Sequence changes in a minibinder against a Mesorhizobium DUF2249 protein

The target was a DUF2249 domain-containing protein from Mesorhizobium.

Target sequence: MEDSMGGKARTNLQGRMAEPYDVRRLHPAKKQSAVMSMFDSLEPGHAISVVLDFDPARLKRRFEAFFADDFTWICLELGPREWLVEIGRRKPAR

Starting binder sequence: DVEEEIEEEIEEFLEEVEELAEEVIENVDDYDEAEEKIFELLQKFKELMLERIEEKVGDDPELIKRLRRKVHRALFKLFIRFVDRAD

In silico complex, binder last:
């Protein structure tokens, strides 16, 4: 597919997704804060993919509480041992 | 300037919330319990700040949206600091 019809650049030759950020090697107490810090650093309209070795339900609850409709959450791989999640920051309305 | 006044109020609220969150950490030994109490504290302050913003700004939807995002982000940054433990 050479062109993306309204999607991001992920569907062209340059649209390969970045490698997911893998928190599995982090100290357990740092895993959630690392994900939240990366999200806090995102530009509006951008997303990160993360590999988690814990059930992210509680983490998702945190994002829902602080951002409501201003974030996206797509679980690409469902556990029970590993989760691959894409977490995006929405652009403000034009 | 209403926006500047609200921004100062947000900062004052954040200072108060930070002090209360530090008390939770000093008084609650269990990490998961402390985190949950801090999260609930932040949600209560978020609701208070959002109500204040709507009351003071009135009918300016774009300013309300901007200030709400500022509140959400500020509280999220504060939450990250308390979740991030050394060990």
């Amino acid at each position: 597919m050479e062109d993306s019809m309204g999607g991001k650049a992920r569907t062209n030759l340059q649209g390969r997704m970045a490698e997911p950020y893998d928190v599995r090697r982090l100290h357990p107490a740092k895993k959630q804060s690392a994900v939240m810090s990366m999200f806090d650093s995102l530009e509006p309209g951008h997303a990160i993919s993360v590999v988690l070795d814990f059930d992210p339900a509680r983490l998702k609850r945190r994002f829902e509480a602080f951002f409501a409709d201003d974030f996206t959450w797509i679980c690409l791989e469902l556990g029970p041992r590993e989760w691959l999640v894409e977490i995006g920051r929405r652009k403000p309305a034009r | 300037d209403v926006e500047e006044e609200i921004e100062e109020e947000i900062e004052e609220f954040l200072e108060e919330v930070e002090e209360l969150a530090e008390e939770v950490i000093e008084n609650v030994d269990d990490y998961d319990e402390a985190e949950e109490k801090i999260f609930e504290l932040l949600q209560k302050f978020k609701e208070l700040m959002l109500e204040r913003i709507e009351e003071k700004v009135g009918d300016d939807p774009e300013l309300i949206k901007r200030l709400r995002r500022k509140v959400h982000r500020a509280l999220f940054k504060l939450f990250i600091r308390f979740v991030d433990r050394a060990d």

All structures and the effects of all changes were predicted by computation, and none was measured experimentally.

1. E35F, Q43K and F76L together lowered predicted affinity sharply, and the starting sequence remained the working design. Binder Phe76, on helix 3, had rested against target Met36, Phe39, Asp40, Phe63, Phe66 and Phe67. On helix 2, Glu35 had formed salt bridges with target Arg58 and Arg62, while Gln43 only grazed the target. The variant could not be placed reliably. A smaller leucine may have underfilled the largely hydrophobic patch, but its effect could not be separated from the others.

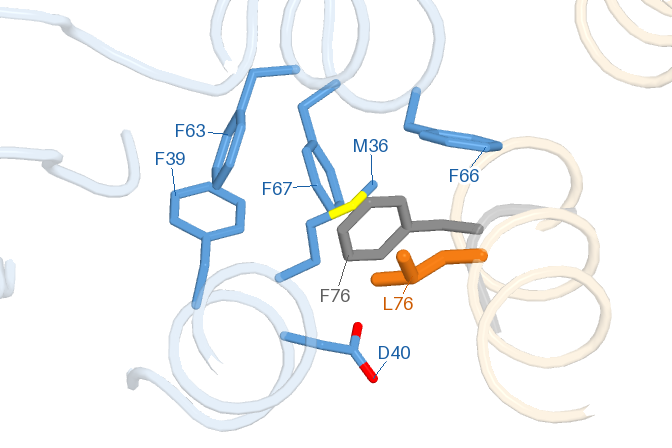
F76L is shown with the old side chain in gray, the new one in orange, and target Met36, Phe39, Asp40, Phe63, Phe66 and Phe67 in blue. Throughout, dashed lines are the polar contacts of just the one model drawn; the text follows the consensus of the predictions, so the two can differ.

2. With F76Y, F79Y and I80M, all on helix 3, the binder ranked higher and became the working design. Tyr76 kept much of the former packing and added a hydrogen bond to the backbone of target Met36. Tyr79 stayed on target Met36 and Phe66 but left Arg62, and Met80 lay against target Ser33 instead of Met36. Elsewhere, binder Tyr31 engaged target Ala29, while binder His72 lost its hold on target Phe66 and binder Arg73 its hydrogen bond to the target Asp40 backbone. Adding a hydroxyl while keeping the ring plausibly suited position 76, although no change was tested alone.

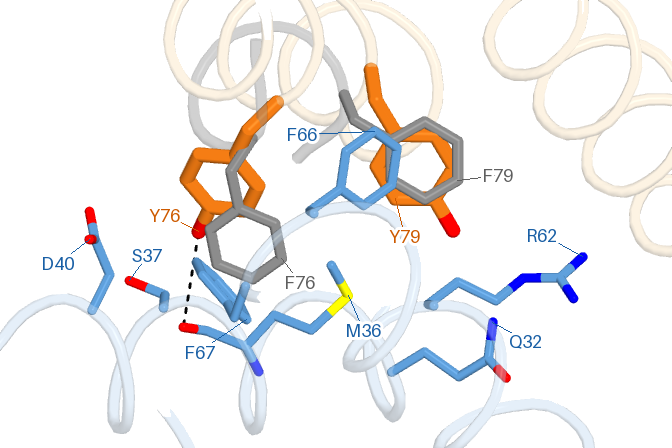
F76Y and F79Y are shown with target Met36, Asp40, Arg62, Phe66 and Phe67.

3. R73M weakened the modelled interaction and was not kept. Binder Arg73, on helix 3, had formed a salt bridge with target Asp40, which methionine scarcely reached. Losing this polar bond apparently outweighed any relief from the like charge of nearby target Arg89, even though binder Arg69 gained a salt bridge to target Asp70.

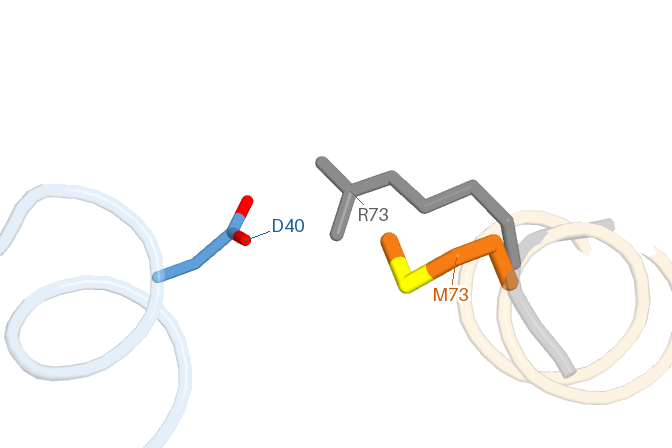
R73M is shown beside target Asp40.

4. R69K left predicted affinity about the same and was not adopted. Neither arginine nor lysine at this helix 3 position made a lasting contact with the target in this design.

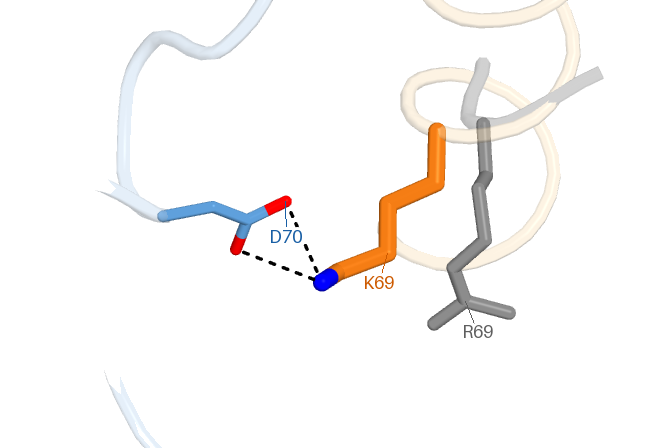
R69K is shown near target Asp70.

5. R85Q had little effect on the ranking, so the working design stood. Binder Arg85, at the end of helix 3, had only brushed target Lys30, and little was given up when glutamine made no consistent contact.

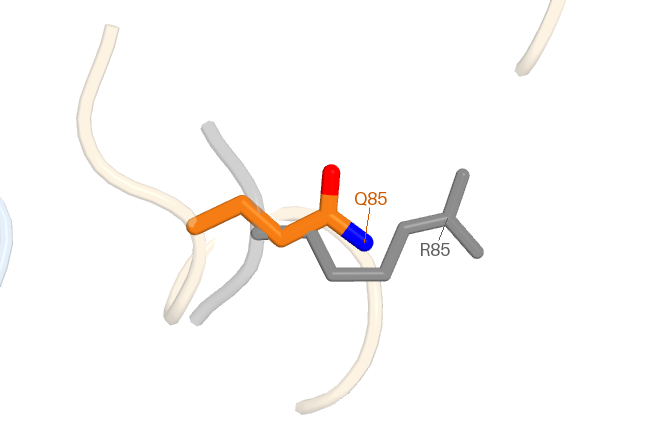
R85Q is shown with no target residue close enough to be drawn.

6. The combination of F39A, K65L and Y79E ranked far lower and was discarded. Binder Phe39, on helix 2, had covered target Arg61, Arg62, Ala65 and Phe66, and binder Tyr79 had lain on target Met36 and Phe66. Binder Lys65 had been hydrogen-bonded to the backbone of target Arg94. No dependable binding arrangement emerged for the variant. Removing both rings and placing a carboxylate by a hydrophobic surface was a likely cause.

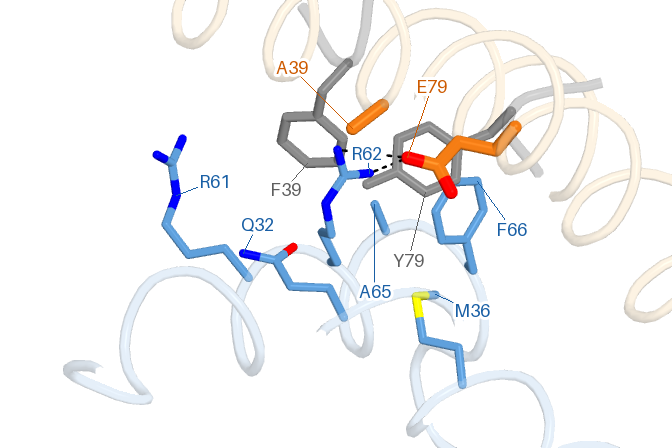
Y79E and F39A are shown with target Met36, Arg61, Arg62, Ala65 and Phe66.

7. D32N, F39I and D87N made the modelled interaction much weaker and were dropped. On helix 2, Asn32 lost the salt bridge and backbone hydrogen bond to target Arg58, and Ile39 reached target Arg62 and Phe66 but no longer Arg61 or Ala65. Binder Glu36, Tyr76 and Asp84 also lost contacts, while the terminal Asn87 settled against target Lys30. Both the reduced negative charge facing the target's arginines and the smaller side chain at position 39 may have contributed.

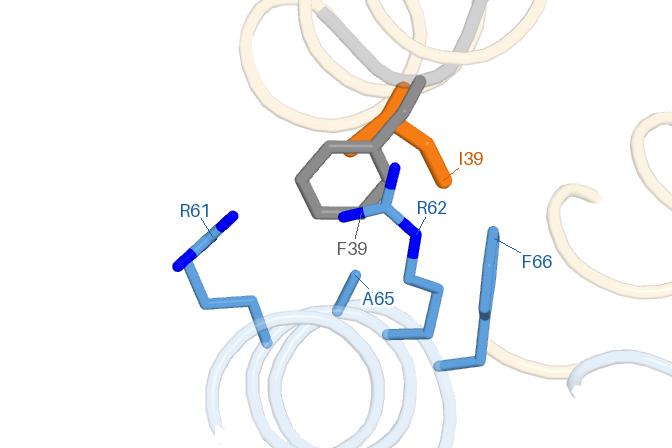
F39I is shown with target Arg61, Arg62, Ala65 and Phe66.

8. After E4G, Y31F and E35S, predicted affinity was essentially unchanged, and the changes were not carried forward. Position 4, on helix 1, had no stable target contact. Phe31 still lay on target Ala29 without tyrosine's hydrogen bond, and Ser35 gave up the salt bridges to target Arg58 and Arg62. These bonds were either dispensable or offset by new contacts, as binder His72 and Leu75 met target Phe66 and binder Tyr79 hydrogen-bonded to target Arg62.

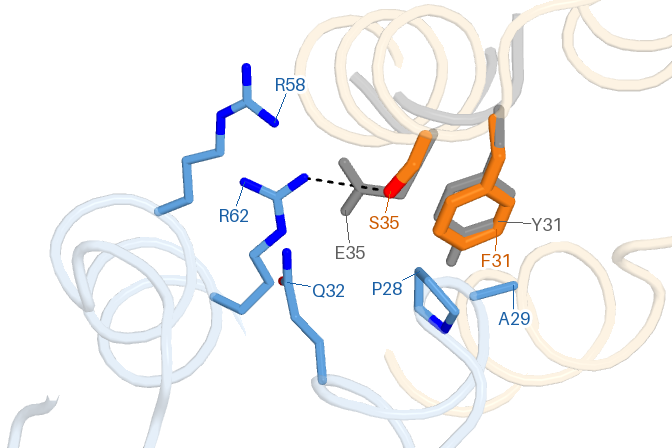
E35S and Y31F are shown with target Ala29, Arg58 and Arg62.

9. H72N increased predicted affinity and entered the working design. On helix 3, histidine had only skimmed target Ala65 and Phe66, whereas asparagine sat against Phe66. Binder Arg69 also gained a salt bridge to target Asp70. Replacing the rigid ring may have let this part of the helix fit the target more closely.

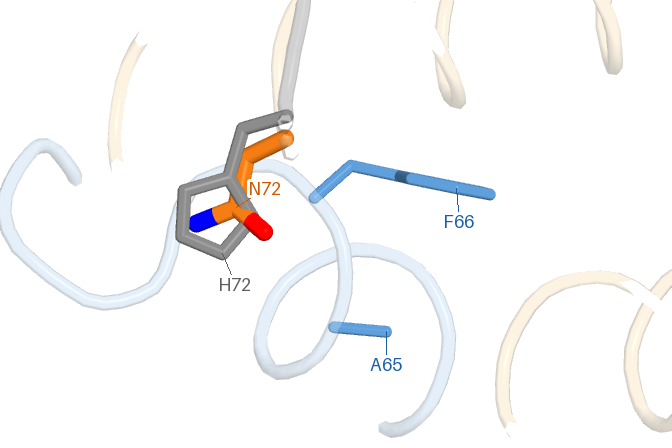
H72N is shown beside target Ala65 and Phe66.

10. F39W, K46V and Y76I were together expected to hurt binding severely and were rejected. Binder Phe39 and Tyr76 had both contacted target Phe66 and its surroundings, and binder Lys46 had donated a hydrogen bond to the backbone of target Ala65. The variant's position on the target was too uncertain to assign contacts. Tryptophan may have been too bulky, or the branched isoleucine a poor substitute for a flat ring.

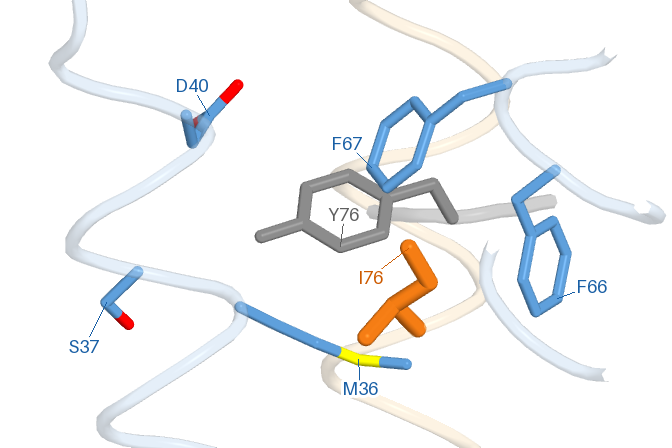
Y76I is shown with target Met36, Ser37, Asp40, Phe66 and Phe67.

11. K46M ranked level with the working design, which kept its lysine. The helix 2 side chain exchanged its hydrogen bond to the target Ala65 backbone for nonpolar contact with target Ala65 and Phe66, apparently an even trade.

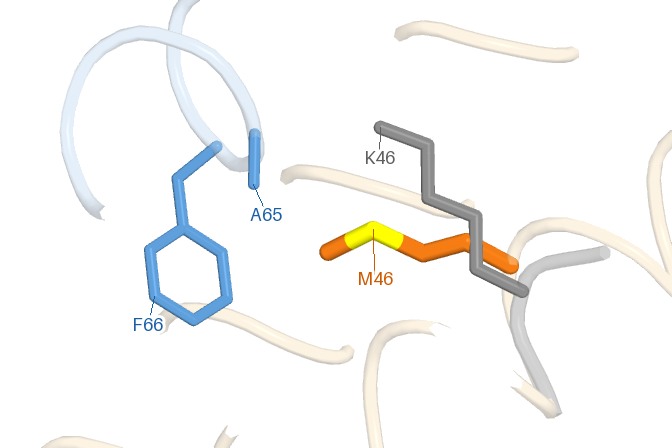
K46M is shown beside target Ala65 and Phe66.

12. R69K, now in the Asn72 background, made little difference to the modelled interaction and was not kept. Unlike in step 4, arginine had a salt bridge with target Asp70 to lose, and lysine hardly touched that residue. This suggested that the bridge contributed little and was not the main source of the gain in step 9.

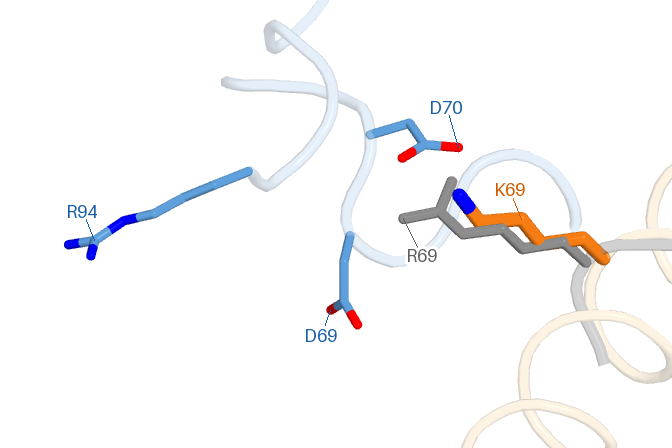
R69K is shown with target Asp69, Asp70 and Arg94.

13. With K46F, R73K and Y79W, predicted affinity decreased greatly, and the working design was retained. Phe46 lost the bond to the target Ala65 backbone, and Lys73, although still positive, did not keep the salt bridge to target Asp40. Trp79 contacted target Arg62 and Phe66 but left Met36. New salt bridges from binder Asp32 and Arg68 to target Arg58 and Asp69, respectively, did not compensate. The loss at Asp40 echoed step 3, though any of the changes could have contributed.

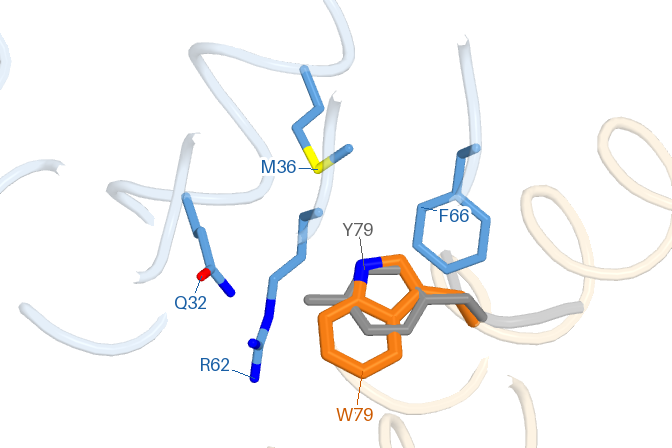
Y79W is shown with target Gln32, Met36, Arg62 and Phe66.

14. N72R was expected neither to help nor to hurt, and asparagine stayed. Arginine preserved the contact with target Phe66 and extended to target Ala68 without evident benefit. Position 72 thus seemed to accept polar side chains of quite different lengths that lay against Phe66.

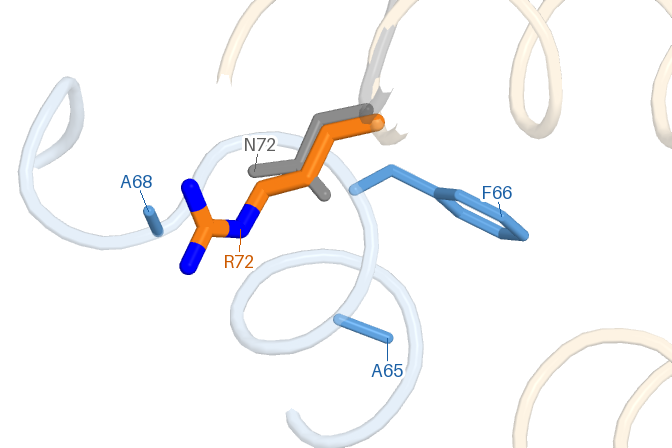
N72R is shown with target Ala65, Phe66 and Ala68.

15. The helix 3 changes R69A, R73L and Y79Q ranked much lower and were set aside. Ala69 and Leu73 lost the salt bridges to target Asp70 and Asp40, and Gln79 held target Phe66 but not Met36. Binder Asp32 regained its salt bridge to target Arg58. As in step 13, positions 73 and 79 had released target Asp40 and Met36, which pointed to those contacts as important.

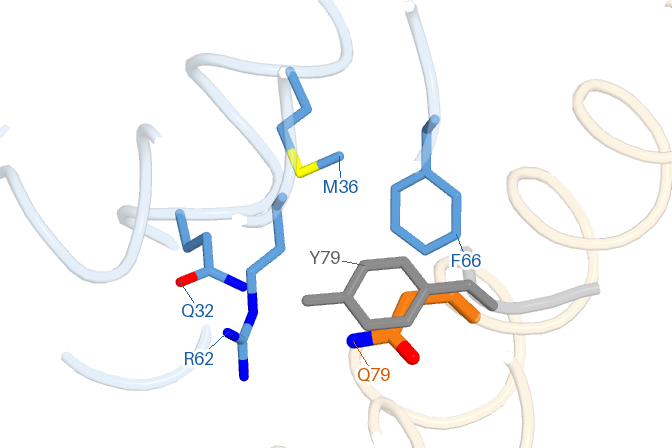
Y79Q is shown with target Gln32, Met36, Arg62 and Phe66.

16. V17A, Y31F and R73Y strengthened the modelled interaction, and all were taken into the working design. Position 17, on helix 1, had no persistent target contact, and Phe31 kept its packing on target Ala29 but lost the hydrogen bond. Tyr73 replaced the salt bridge with a hydrogen bond to target Asp40 and laid its ring against target Asp40 and Phe67, while binder Leu42 lost contact with target Phe66. Like methionine in step 3, tyrosine removed a positive charge near target Arg89, but it preserved a polar bond to Asp40. This was a plausible source of the gain, although R73Y was not tested alone.

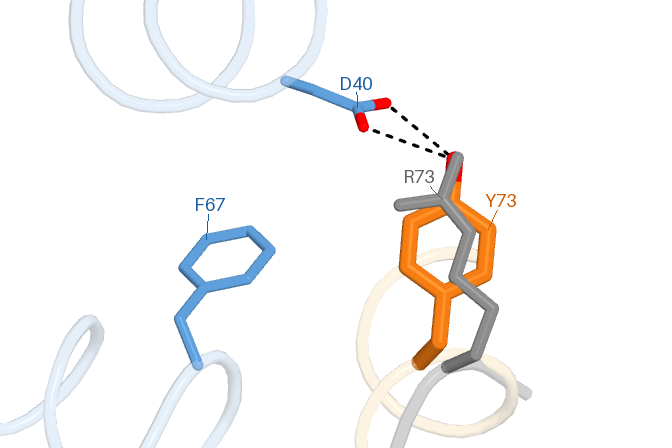
R73Y is shown beside target Asp40 and Phe67.

17. R69K, in the Tyr73 background, left the ranking about where it was and was not adopted. Lysine kept the salt bridge to target Asp70 without arginine's packing, and binder Tyr73 lost contact with target Phe67. Neither packing contact appeared decisive.

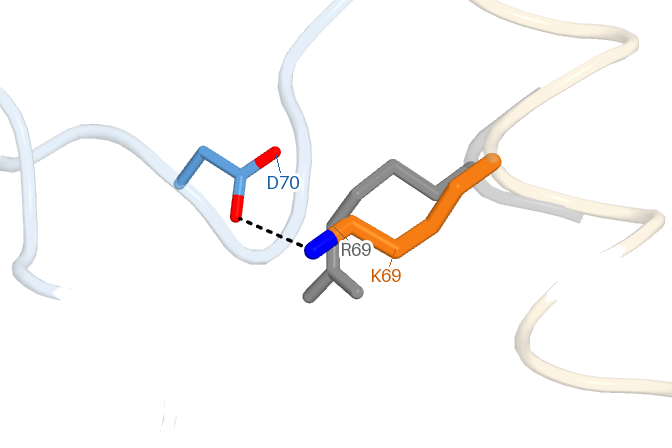
R69K is shown beside target Asp70.

The best design was that of step 16, which carried V17A, Y31F, H72N, R73Y, F76Y, F79Y and I80M. It ranked far higher than the starting binder, and its interface was predicted with confidence.

Final binder sequence: DVEEEIEEEIEEFLEEAEELAEEVIENVDDFDEAEEKIFELLQKFKELMLERIEEKVGDDPELIKRLRRKVNYALYKLYMRFVDRAD

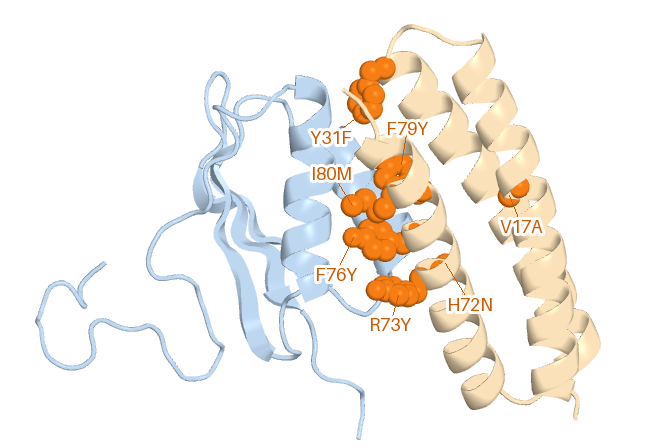
The final complex is shown with the target in pale blue, the binder in pale orange, and side chains that differ from the start as orange spheres.

Overall, the predictions favored an aromatic core on binder helices 2 and 3 covering target Met36, Phe66 and Phe67, with phenylalanine at position 39 and tyrosines at 76 and 79. At binder position 73 they favored a side chain that made a polar bond to target Asp40, either arginine or, in the best design, tyrosine. At position 72, asparagine or arginine against target Phe66 was preferred to histidine. Acidic binder residues at 32, 35 and 36 faced target Arg58, Arg61 and Arg62, and binder Asp84 paired with target Lys30, although Glu35 was replaceable in one combination. Methionine at binder position 46, lysine at 69 and glutamine at 85 were tolerated. The predictions argued against losing the bond from position 73 to Asp40, and against nonaromatic residues at 39, 76 or 79 or tryptophan at 39 or 79, although the evidence for these core positions came only from combined changes.